Reshaping a minibinder against a grass leucine-rich repeat domain

The surface we are covering lies near the start of the target chain, where an exposed strand runs beside short helices rich in methionine and leucine. It belongs to a disease resistance R13L4/SHOC-2-like LRR domain-containing protein from the grasses, Poaceae. Every structure and outcome here is a computed prediction rather than a measurement.

The target reads: MVMFVSLMTELTTFVWHTTKTNCPAEMMNVIVNMPHLVYIYLEQFNVLDKLPESHHFPQSLRELHLSADVIKQDPMPILEKLPCLVVLVLQGYDGHTMCCSAQRFPCLQELQLFEFSIEEWRMEIGAMPKLSHLTFAWCKKMSKLPEGLLHLPSLTYLDLSYMPLISEDDNTLKELREKGCEVE

Our starting binder, 67 residues long, reads: MLDAKQLVREFKAEIFRVLGLPFDPDNDDNLPYEILEVIQDGNTVTIIMYEKSDPEKTIDRVEMTMR

Folding the sequences together gives this model.
């Protein structure tokens, strides 16, 4: 009994791997009670409905993996404010657009986006100042890489896997390679 | 002497509280998950369970690591 009450405040890693569980907003609220988490992995949920507000996340969080068949809410306005986040892996966002604001994701170095349905990603100049590794995989509706990638000052590696609408002649790809970014 | 059945019920209730899952303190049959195993290895606790409404009883695995 006492052991589990004390456990929540001492957690640094929380992993939930499932194939059938929906993750309603109430379930996500549990992380409010785990303020010292450094690593969170929520994998293979059916639906991720709603994320808690940014200030409810553990402020020392370094890595976040969220994987679902459907993520209903654009996670970026919440996650971009996290002060210490270094690695972000997301799977299943079904919305058409995604945005990233100037000076947000201050520590992010690695971003992996799997099975996103986005058609457009708008990035403000100055977003993701430390991002060095970017992956798009199975993002089937994206027909052009966002030009905002050219303004990412630290980007050195871009991995594209199964991106059927992205042309080998994409102008952003050509310019990234000319700048010395390793592609694939 | 502590009642073993009551201790198990209290243990399950704490697990469900930590995971943000509903539970009925008066009726174990209303719990949404069946807990198969709780394993501790050093600072890591692993919970093996399945959702009772899942006809395939596919395993959920929860791992929690402490400082």
């Amino acid at each position: 009994m006492v052991m589990f009450v004390s456990l929540m405040t001492e957690l640094t890693t929380f992993v939930w791997h499932t194939t059938k569980t929906n993750c309603p907003a109430e379930m996500m609220n549990v992380i409010v009670n785990m303020p010292h988490l450094v690593y969170i992995y929520l994998e293979q949920f059916n639906v991720l409905d709603k994320l808690p507000e940014s200030h409810h996340f553990p402020q020392s969080l370094r890595e976040l993996h969220l994987s679902a068949d459907v993520i209903k809410q654009d996670p970026m306005p919440i996650l971009e404010k996290l002060p210490c986040l270094v690695v972000l892996v997301l799977q299943g966002y079904d919305g058409h657009t995604m945005c990233c604001s100037a000076q947000r994701f201050p520590c992010l170095q690695e971003l992996q986006l799997f099975e996103f349905s986005i058609e457009e990603w708008r990035m403000e100049i100055g977003a993701m100042p430390k991002l060095s590794h970017l992956t798009f995989a199975w993002c089937k509706k994206m027909s052009k890489l966002p030009e905002g990638l050219l303004h990412l000052p630290s980007l050195t590696y871009l991995d594209l896997s199964y991106m059927p609408l992205i042309s080998e002649d994409d102008n952003t790809l050509k310019e990234l390679r000319e700048k010395g970014c390793e592609v694939e | 002497m502590l009642d073993a059945k009551q201790l198990v019920r209290e243990f399950k209730a704490e697990i469900f509280r930590v995971l943000g899952l509903p539970f009925d303190p008066d009726n174990d049959d209303n719990l949404p998950y069946e807990i198969l195993e709780v394993i501790q290895d050093g600072n890591t606790v692993t919970i093996i369970m399945y959702e009772k409404s899942d006809p395939e009883k596919t395993i959920d695995r929860v791992e929690m690591t402490m400082r």

Its first helix faces the target, and its third strand pairs with the target's strand. Each round makes substitutions in the binder and compares the result with the incumbent, the best design so far.

We begin with M64Q and M66L on the third strand. M64 rests on target L7, L11 and F14, and M66 on target L7 and E10. The variant ranks far lower, and no reliable pose emerges. A polar glutamine among greasy neighbours is a plausible cause, though we cannot yet separate the substitutions.

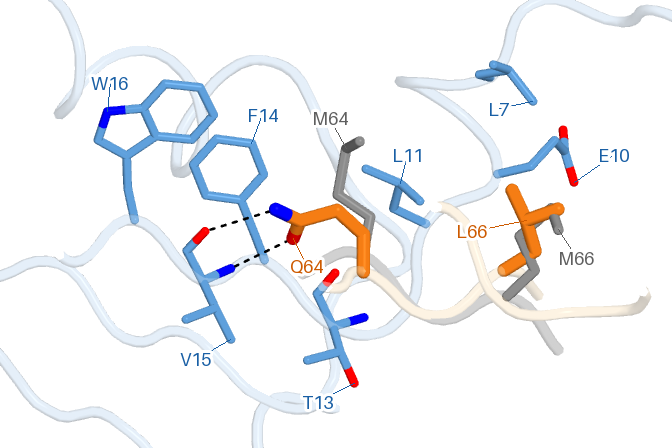
M64Q and M66L near target L7, E10, L11 and F14, with old side chains gray, new ones orange and target residues blue. Dashes in these pictures mark polar contacts in a single prediction; the text counts only contacts that most of the models share.

Round two brings E14V, in the helix, where glutamate lies against target F4, and V38I, in the first strand, with no steady target contact. Predicted affinity increases greatly, and this pair becomes the incumbent. The pose shifts: V14 nestles among target M8, M27 and V30, binder Q6 and L7 reach target L7, and binder F11 leaves target F4. I38 still makes no steady contact. Trading a charge for a compact hydrophobic group probably drives the gain, although neither substitution is tested alone.

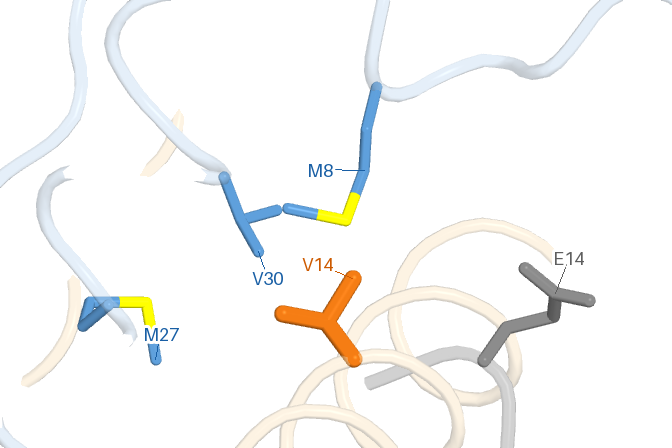
E14V beside target M8, M27 and V30, with the old binder laid onto the new pose.

Next come I15E and T65Y. Helix residue I15 leans on target W16, while T65 shares backbone hydrogen bonds with target T12 and T13. The pair is predicted to be very harmful. Y65 keeps that pairing and lies against T13, but E15 only grazes W16 and M27. A charge on this hydrophobic face seems the likelier problem.

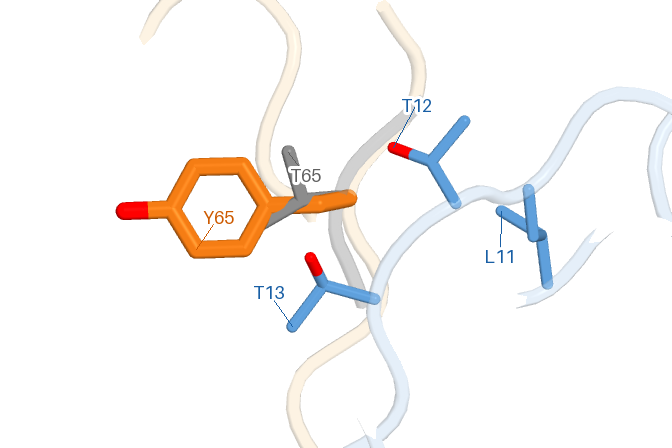
T65Y beside target L11, T12 and T13.

In round four we have V14I and V62F. V14 sits among target M8, M27 and V30, and V62, on the third strand, covers target F14 and W16. This design ranks much worse and finds no dependable pose. Both side chains grow, so crowding at either site could be responsible.

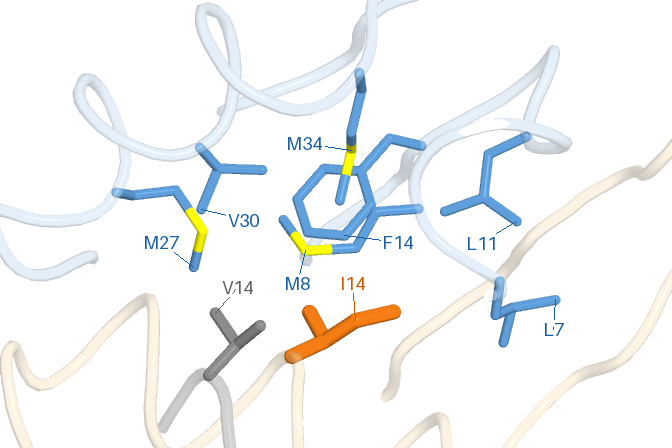
V14I amid target residues including M8, M27 and V30.

Round five combines R17H, at a helix position that just brushes target V30, with M64I, where methionine touches target L11 and F14. Predicted affinity decreases sharply. H17 meets target M8 and V30, and I64 keeps the methionine's partners, but binder Q6 and L7 lose their hold on target L7. Perhaps branched isoleucine fits less well than flexible methionine, or the histidine displaces the helix.

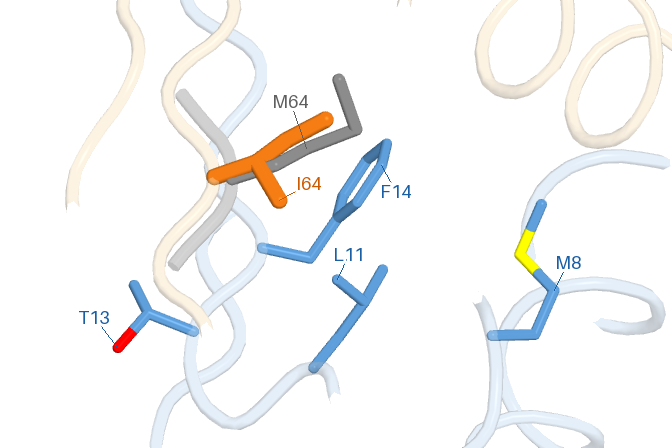
M64I near target M8, L11, T13 and F14.

Now take E63V and R67Y. E63 pairs through its backbone with target V15. The terminal R67 makes a backbone bond and a salt bridge to target E10, and also contacts T12 and H36. The substitutions are predicted to be harmless, with no real gain. V63 keeps the pairing and adds side-chain contact with V15, while Y67 retains only T12. The arginine's bonds may be too exposed to water to count for much.

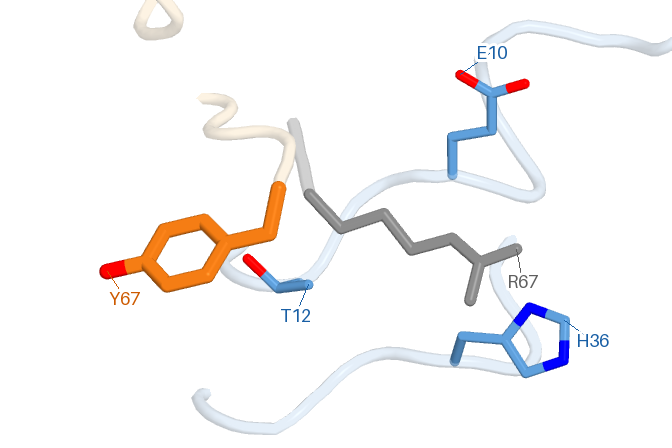
R67Y near target E10, T12 and H36.

Round seven pairs V18Q with R67K. Helix residue V18 lies over target P24, E26, M27 and V30, and R67 has the contacts just described. The ranking hardly moves. Q18 turns to target N29, and K67 keeps the backbone bond and T12 without the salt bridge. Both positions appear to lie on a forgiving rim.

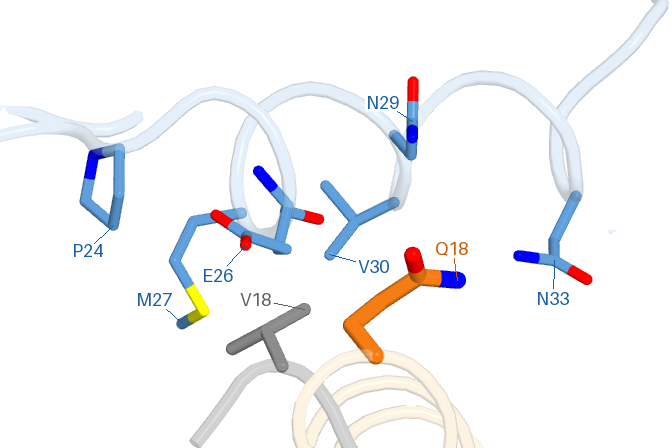
V18Q near target P24, E26, M27, N29 and V30.

For round eight the substitutions are F11Y and E63D. Helix residue F11 presses on target F14 and W16, and E63 pairs with target V15. The result ranks far below the incumbent. D63 preserves the pairing, but the pose shifts and Y11 ends up against target L7. The added hydroxyl may be hard to bury between the target's aromatic rings.

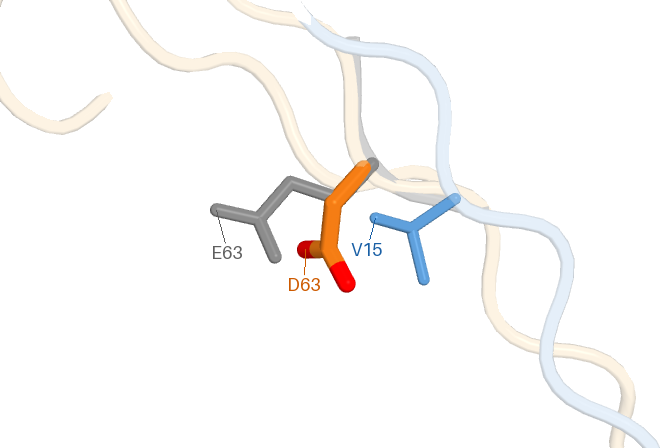
E63D beside target V15.

Moving to the second strand, we try M49L and E51D. M49 touches target W16, and E51 has no steady partner. Predicted affinity is essentially unchanged. L49 only skims W16, and D51 scarcely reaches target N22, which suggests that a close fit at 49 is dispensable.

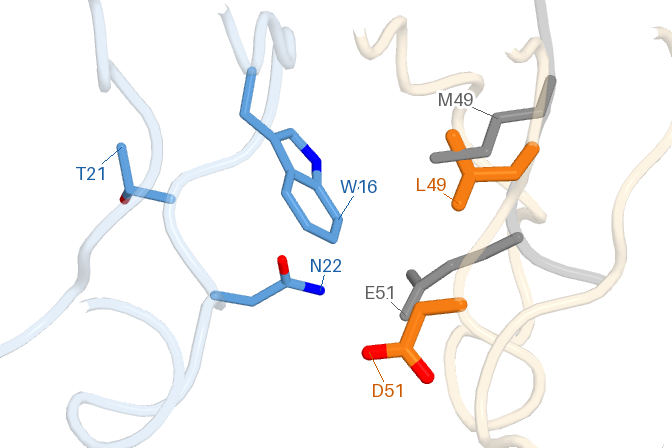
M49L and E51D near target W16, T21 and N22.

Round ten introduces T58I, where a loop threonine meets target K20, and M66A, where methionine covers target L7, E10 and L11. Together they are predicted to be strongly harmful, and the binder has no convincing placement. Alanine would leave those leucines largely uncovered, a likely cost, although the loop substitution may contribute.

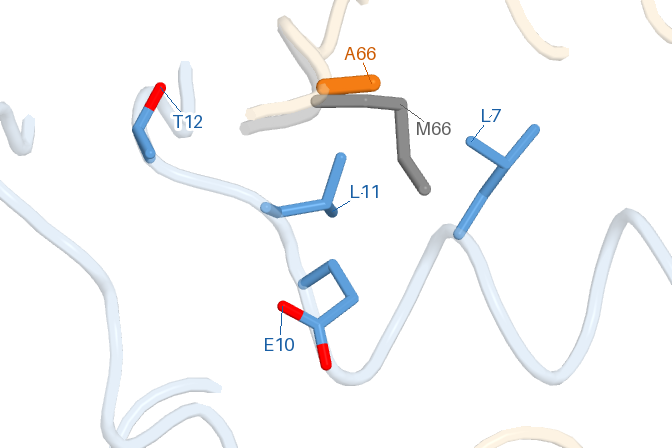
M66A near target L7, E10, L11 and T12.

With R61V and E63D we alter residues whose backbones bond to target H17 and V15, respectively. The design ranks about level with the incumbent. Both pairings survive, as we might expect of bonds that need no particular side chain. Since D63 is tolerated here, F11Y becomes the main suspect in round eight.

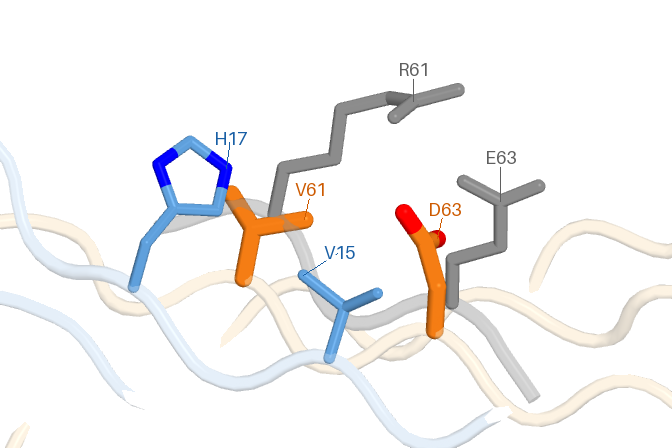
R61V and E63D beside target V15 and H17.

Round twelve tries R61K and M66L, at the backbone link to target H17 and the contact with target L7, E10 and L11. These are predicted to be harmless, though no improvement. K61 and L66 keep the same partners. Leucine apparently stands in for methionine here, which points toward M64Q in round one, albeit in a different background.

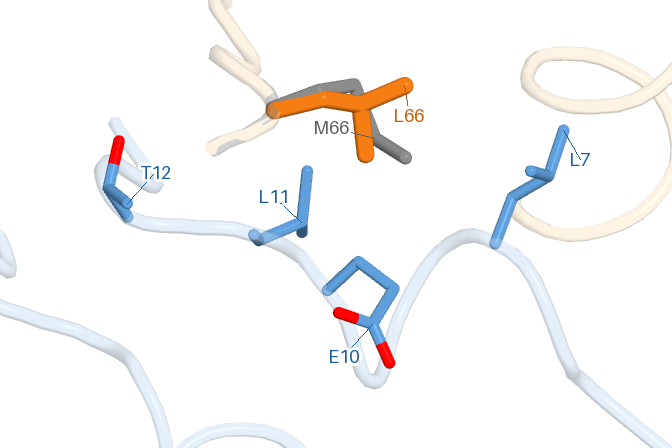
M66L near target L7, E10, L11 and T12.

Then we have F11Y with M66F. F11 rests on target F14 and W16, and M66 on target L7, E10 and L11. Predicted affinity decreases steeply. F66 retains those neighbours, whereas Y11 again moves to target L7, displacing the contacts made by binder Q6 and L7. The repetition implicates the tyrosine and leaves F66 unresolved.

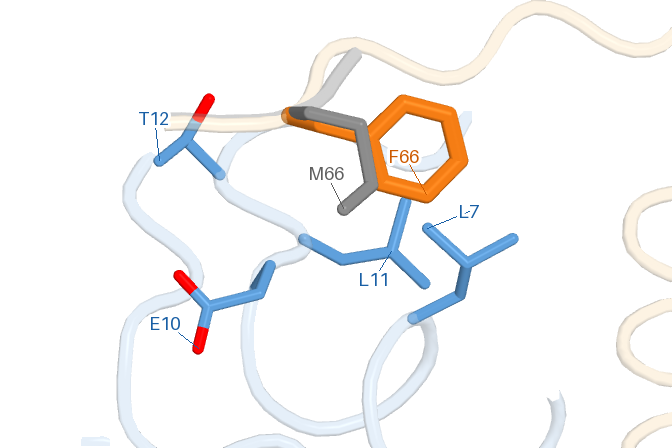
M66F near target L7, E10, L11 and T12.

Round fourteen makes D60F and M64K on the third strand. D60 hydrogen bonds to target W16 and T18, and M64 touches target L11 and F14. The variant ranks far worse, without a trustworthy pose. Phenylalanine cannot supply the aspartate's bonds, and lysine brings charge to a nonpolar patch; either could suffice.

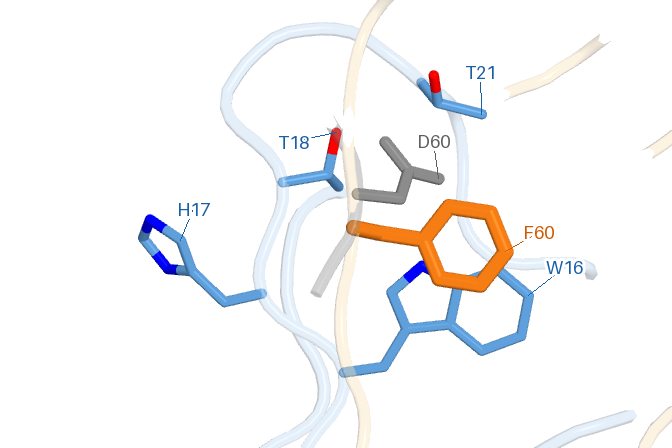
D60F near target W16, H17, T18 and T21, with the variant laid onto the earlier design's pose.

In round fifteen, F11Y accompanies Y33R. F11 contacts target F14 and W16, and Y33, on the first strand, also contacts W16. The combination is predicted to be highly harmful. Y11 has no stable target partner, and R33 hydrogen bonds to target T21 instead. Stripping aromatic cover from W16 is a reasonable explanation, but with F11Y present we cannot judge the arginine separately.

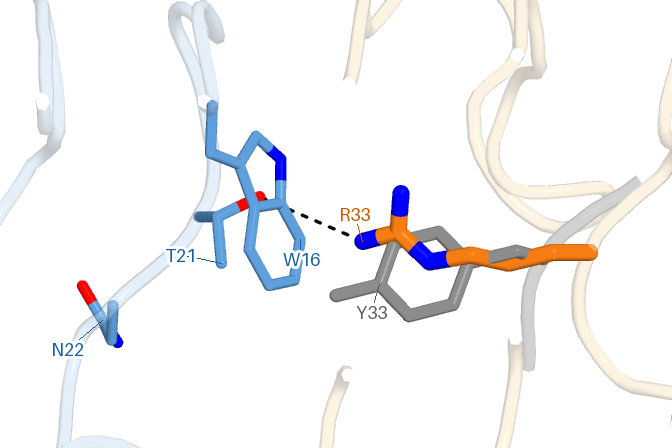
Y33R near target W16, T21 and N22.

Round sixteen joins D54G, at a loop aspartate salt-bridged to target K20, with M64Y, at the contact with target L11 and F14. It ranks much lower. The salt bridge disappears, while Y64 keeps both neighbours. The ring may be too bulky, or glycine may loosen the loop; the contacts alone do not settle it.

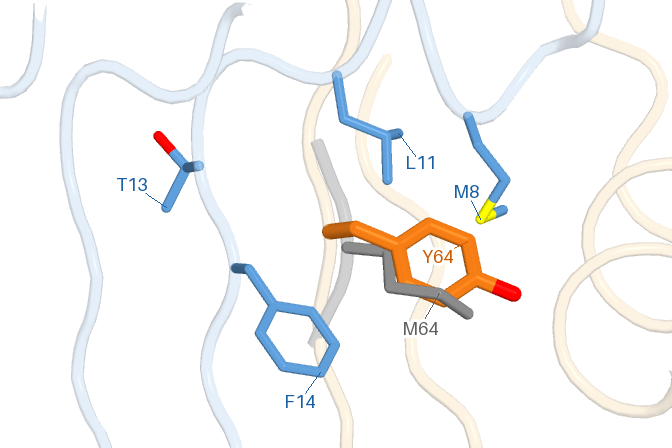
M64Y near target M8, L11, T13 and F14.

Round seventeen gives us E51H and E63S. E51 lacks a steady target contact, and E63 pairs with target V15. This design ranks clearly higher and becomes the incumbent. H51 settles against target N22, and S63 keeps the pairing while touching V15. Binder F11 reaches target M34, and V14 and R17 reach target N33, but those contacts also appear in round nine without benefit. Histidine's new contact may help, as may shedding negative charge; the credit stays with the pair. The D54 salt bridge is lost too, so it seems inessential, which casts more suspicion on M64Y.

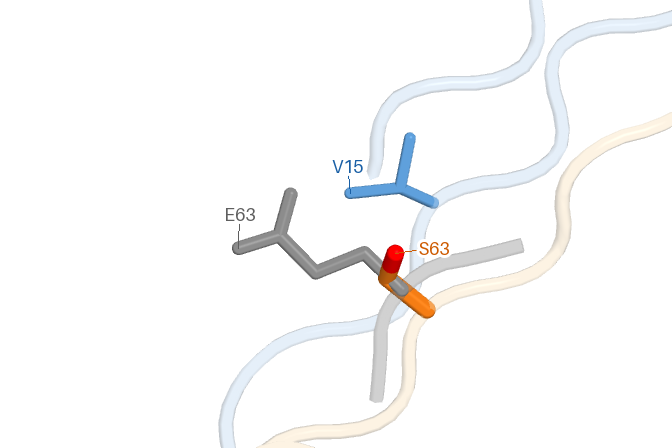
E63S beside target V15.

Round eighteen tests L7Y and Y33W. Binder L7, in the helix, touches target L7, M8 and L11, and Y33 touches target W16. Predicted affinity stays about the same. Y7 gives up M8 but hydrogen bonds to target E10, while W33 keeps W16 and extends to target C23 and M27. Both sites seem to have room for larger rings, with no net reward.

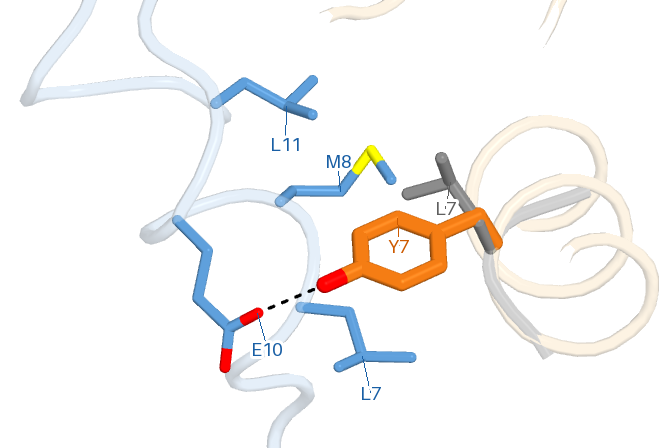
L7Y near target L7, M8, E10 and L11.

The best design overall is therefore that of round seventeen, carrying E14V, V38I, E51H and E63S. It ranks far better than the start, and its interface is predicted with confidence.

Its sequence reads: MLDAKQLVREFKAVIFRVLGLPFDPDNDDNLPYEILEIIQDGNTVTIIMYHKSDPEKTIDRVSMTMR

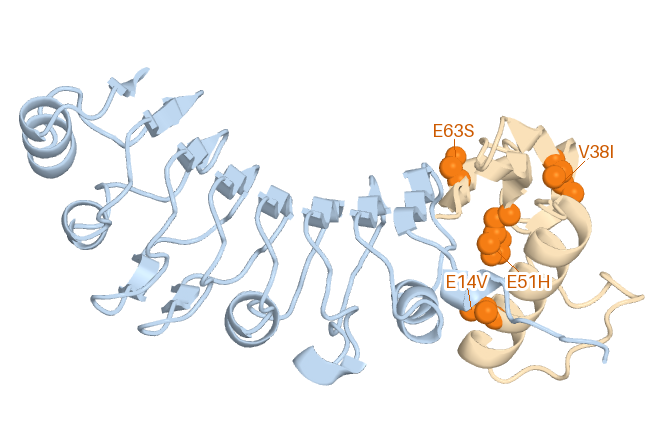
The whole final complex, with the target pale blue, the binder pale orange and side chains that differ from the start as orange spheres.

So what does this target want? The predictions favor a strand paired along target T12 to H17, with binder D60 hydrogen bonding to target W16 and T18, and a hydrophobic helix face alongside. On that helix, they favor phenylalanine at 11 against target F14 and W16, compact valine at 14 against target M8 and V30, and nonpolar isoleucine at 15. On the strand, they favor valine at 62, methionine at 64, and methionine or leucine at 66. An aromatic at 33 covers target W16, and histidine at 51 with serine at 63 is the preferred combination at the edge.

Binder positions 7, 18, 49, 61, 63 and 67 tolerate some variety. Because substitutions come in pairs, the warnings are inferences, but the predictions argue against tyrosine at 11, replacing M64, shrinking 66 to alanine, enlarging 14 and 62 together, and putting charge into the hydrophobic centre.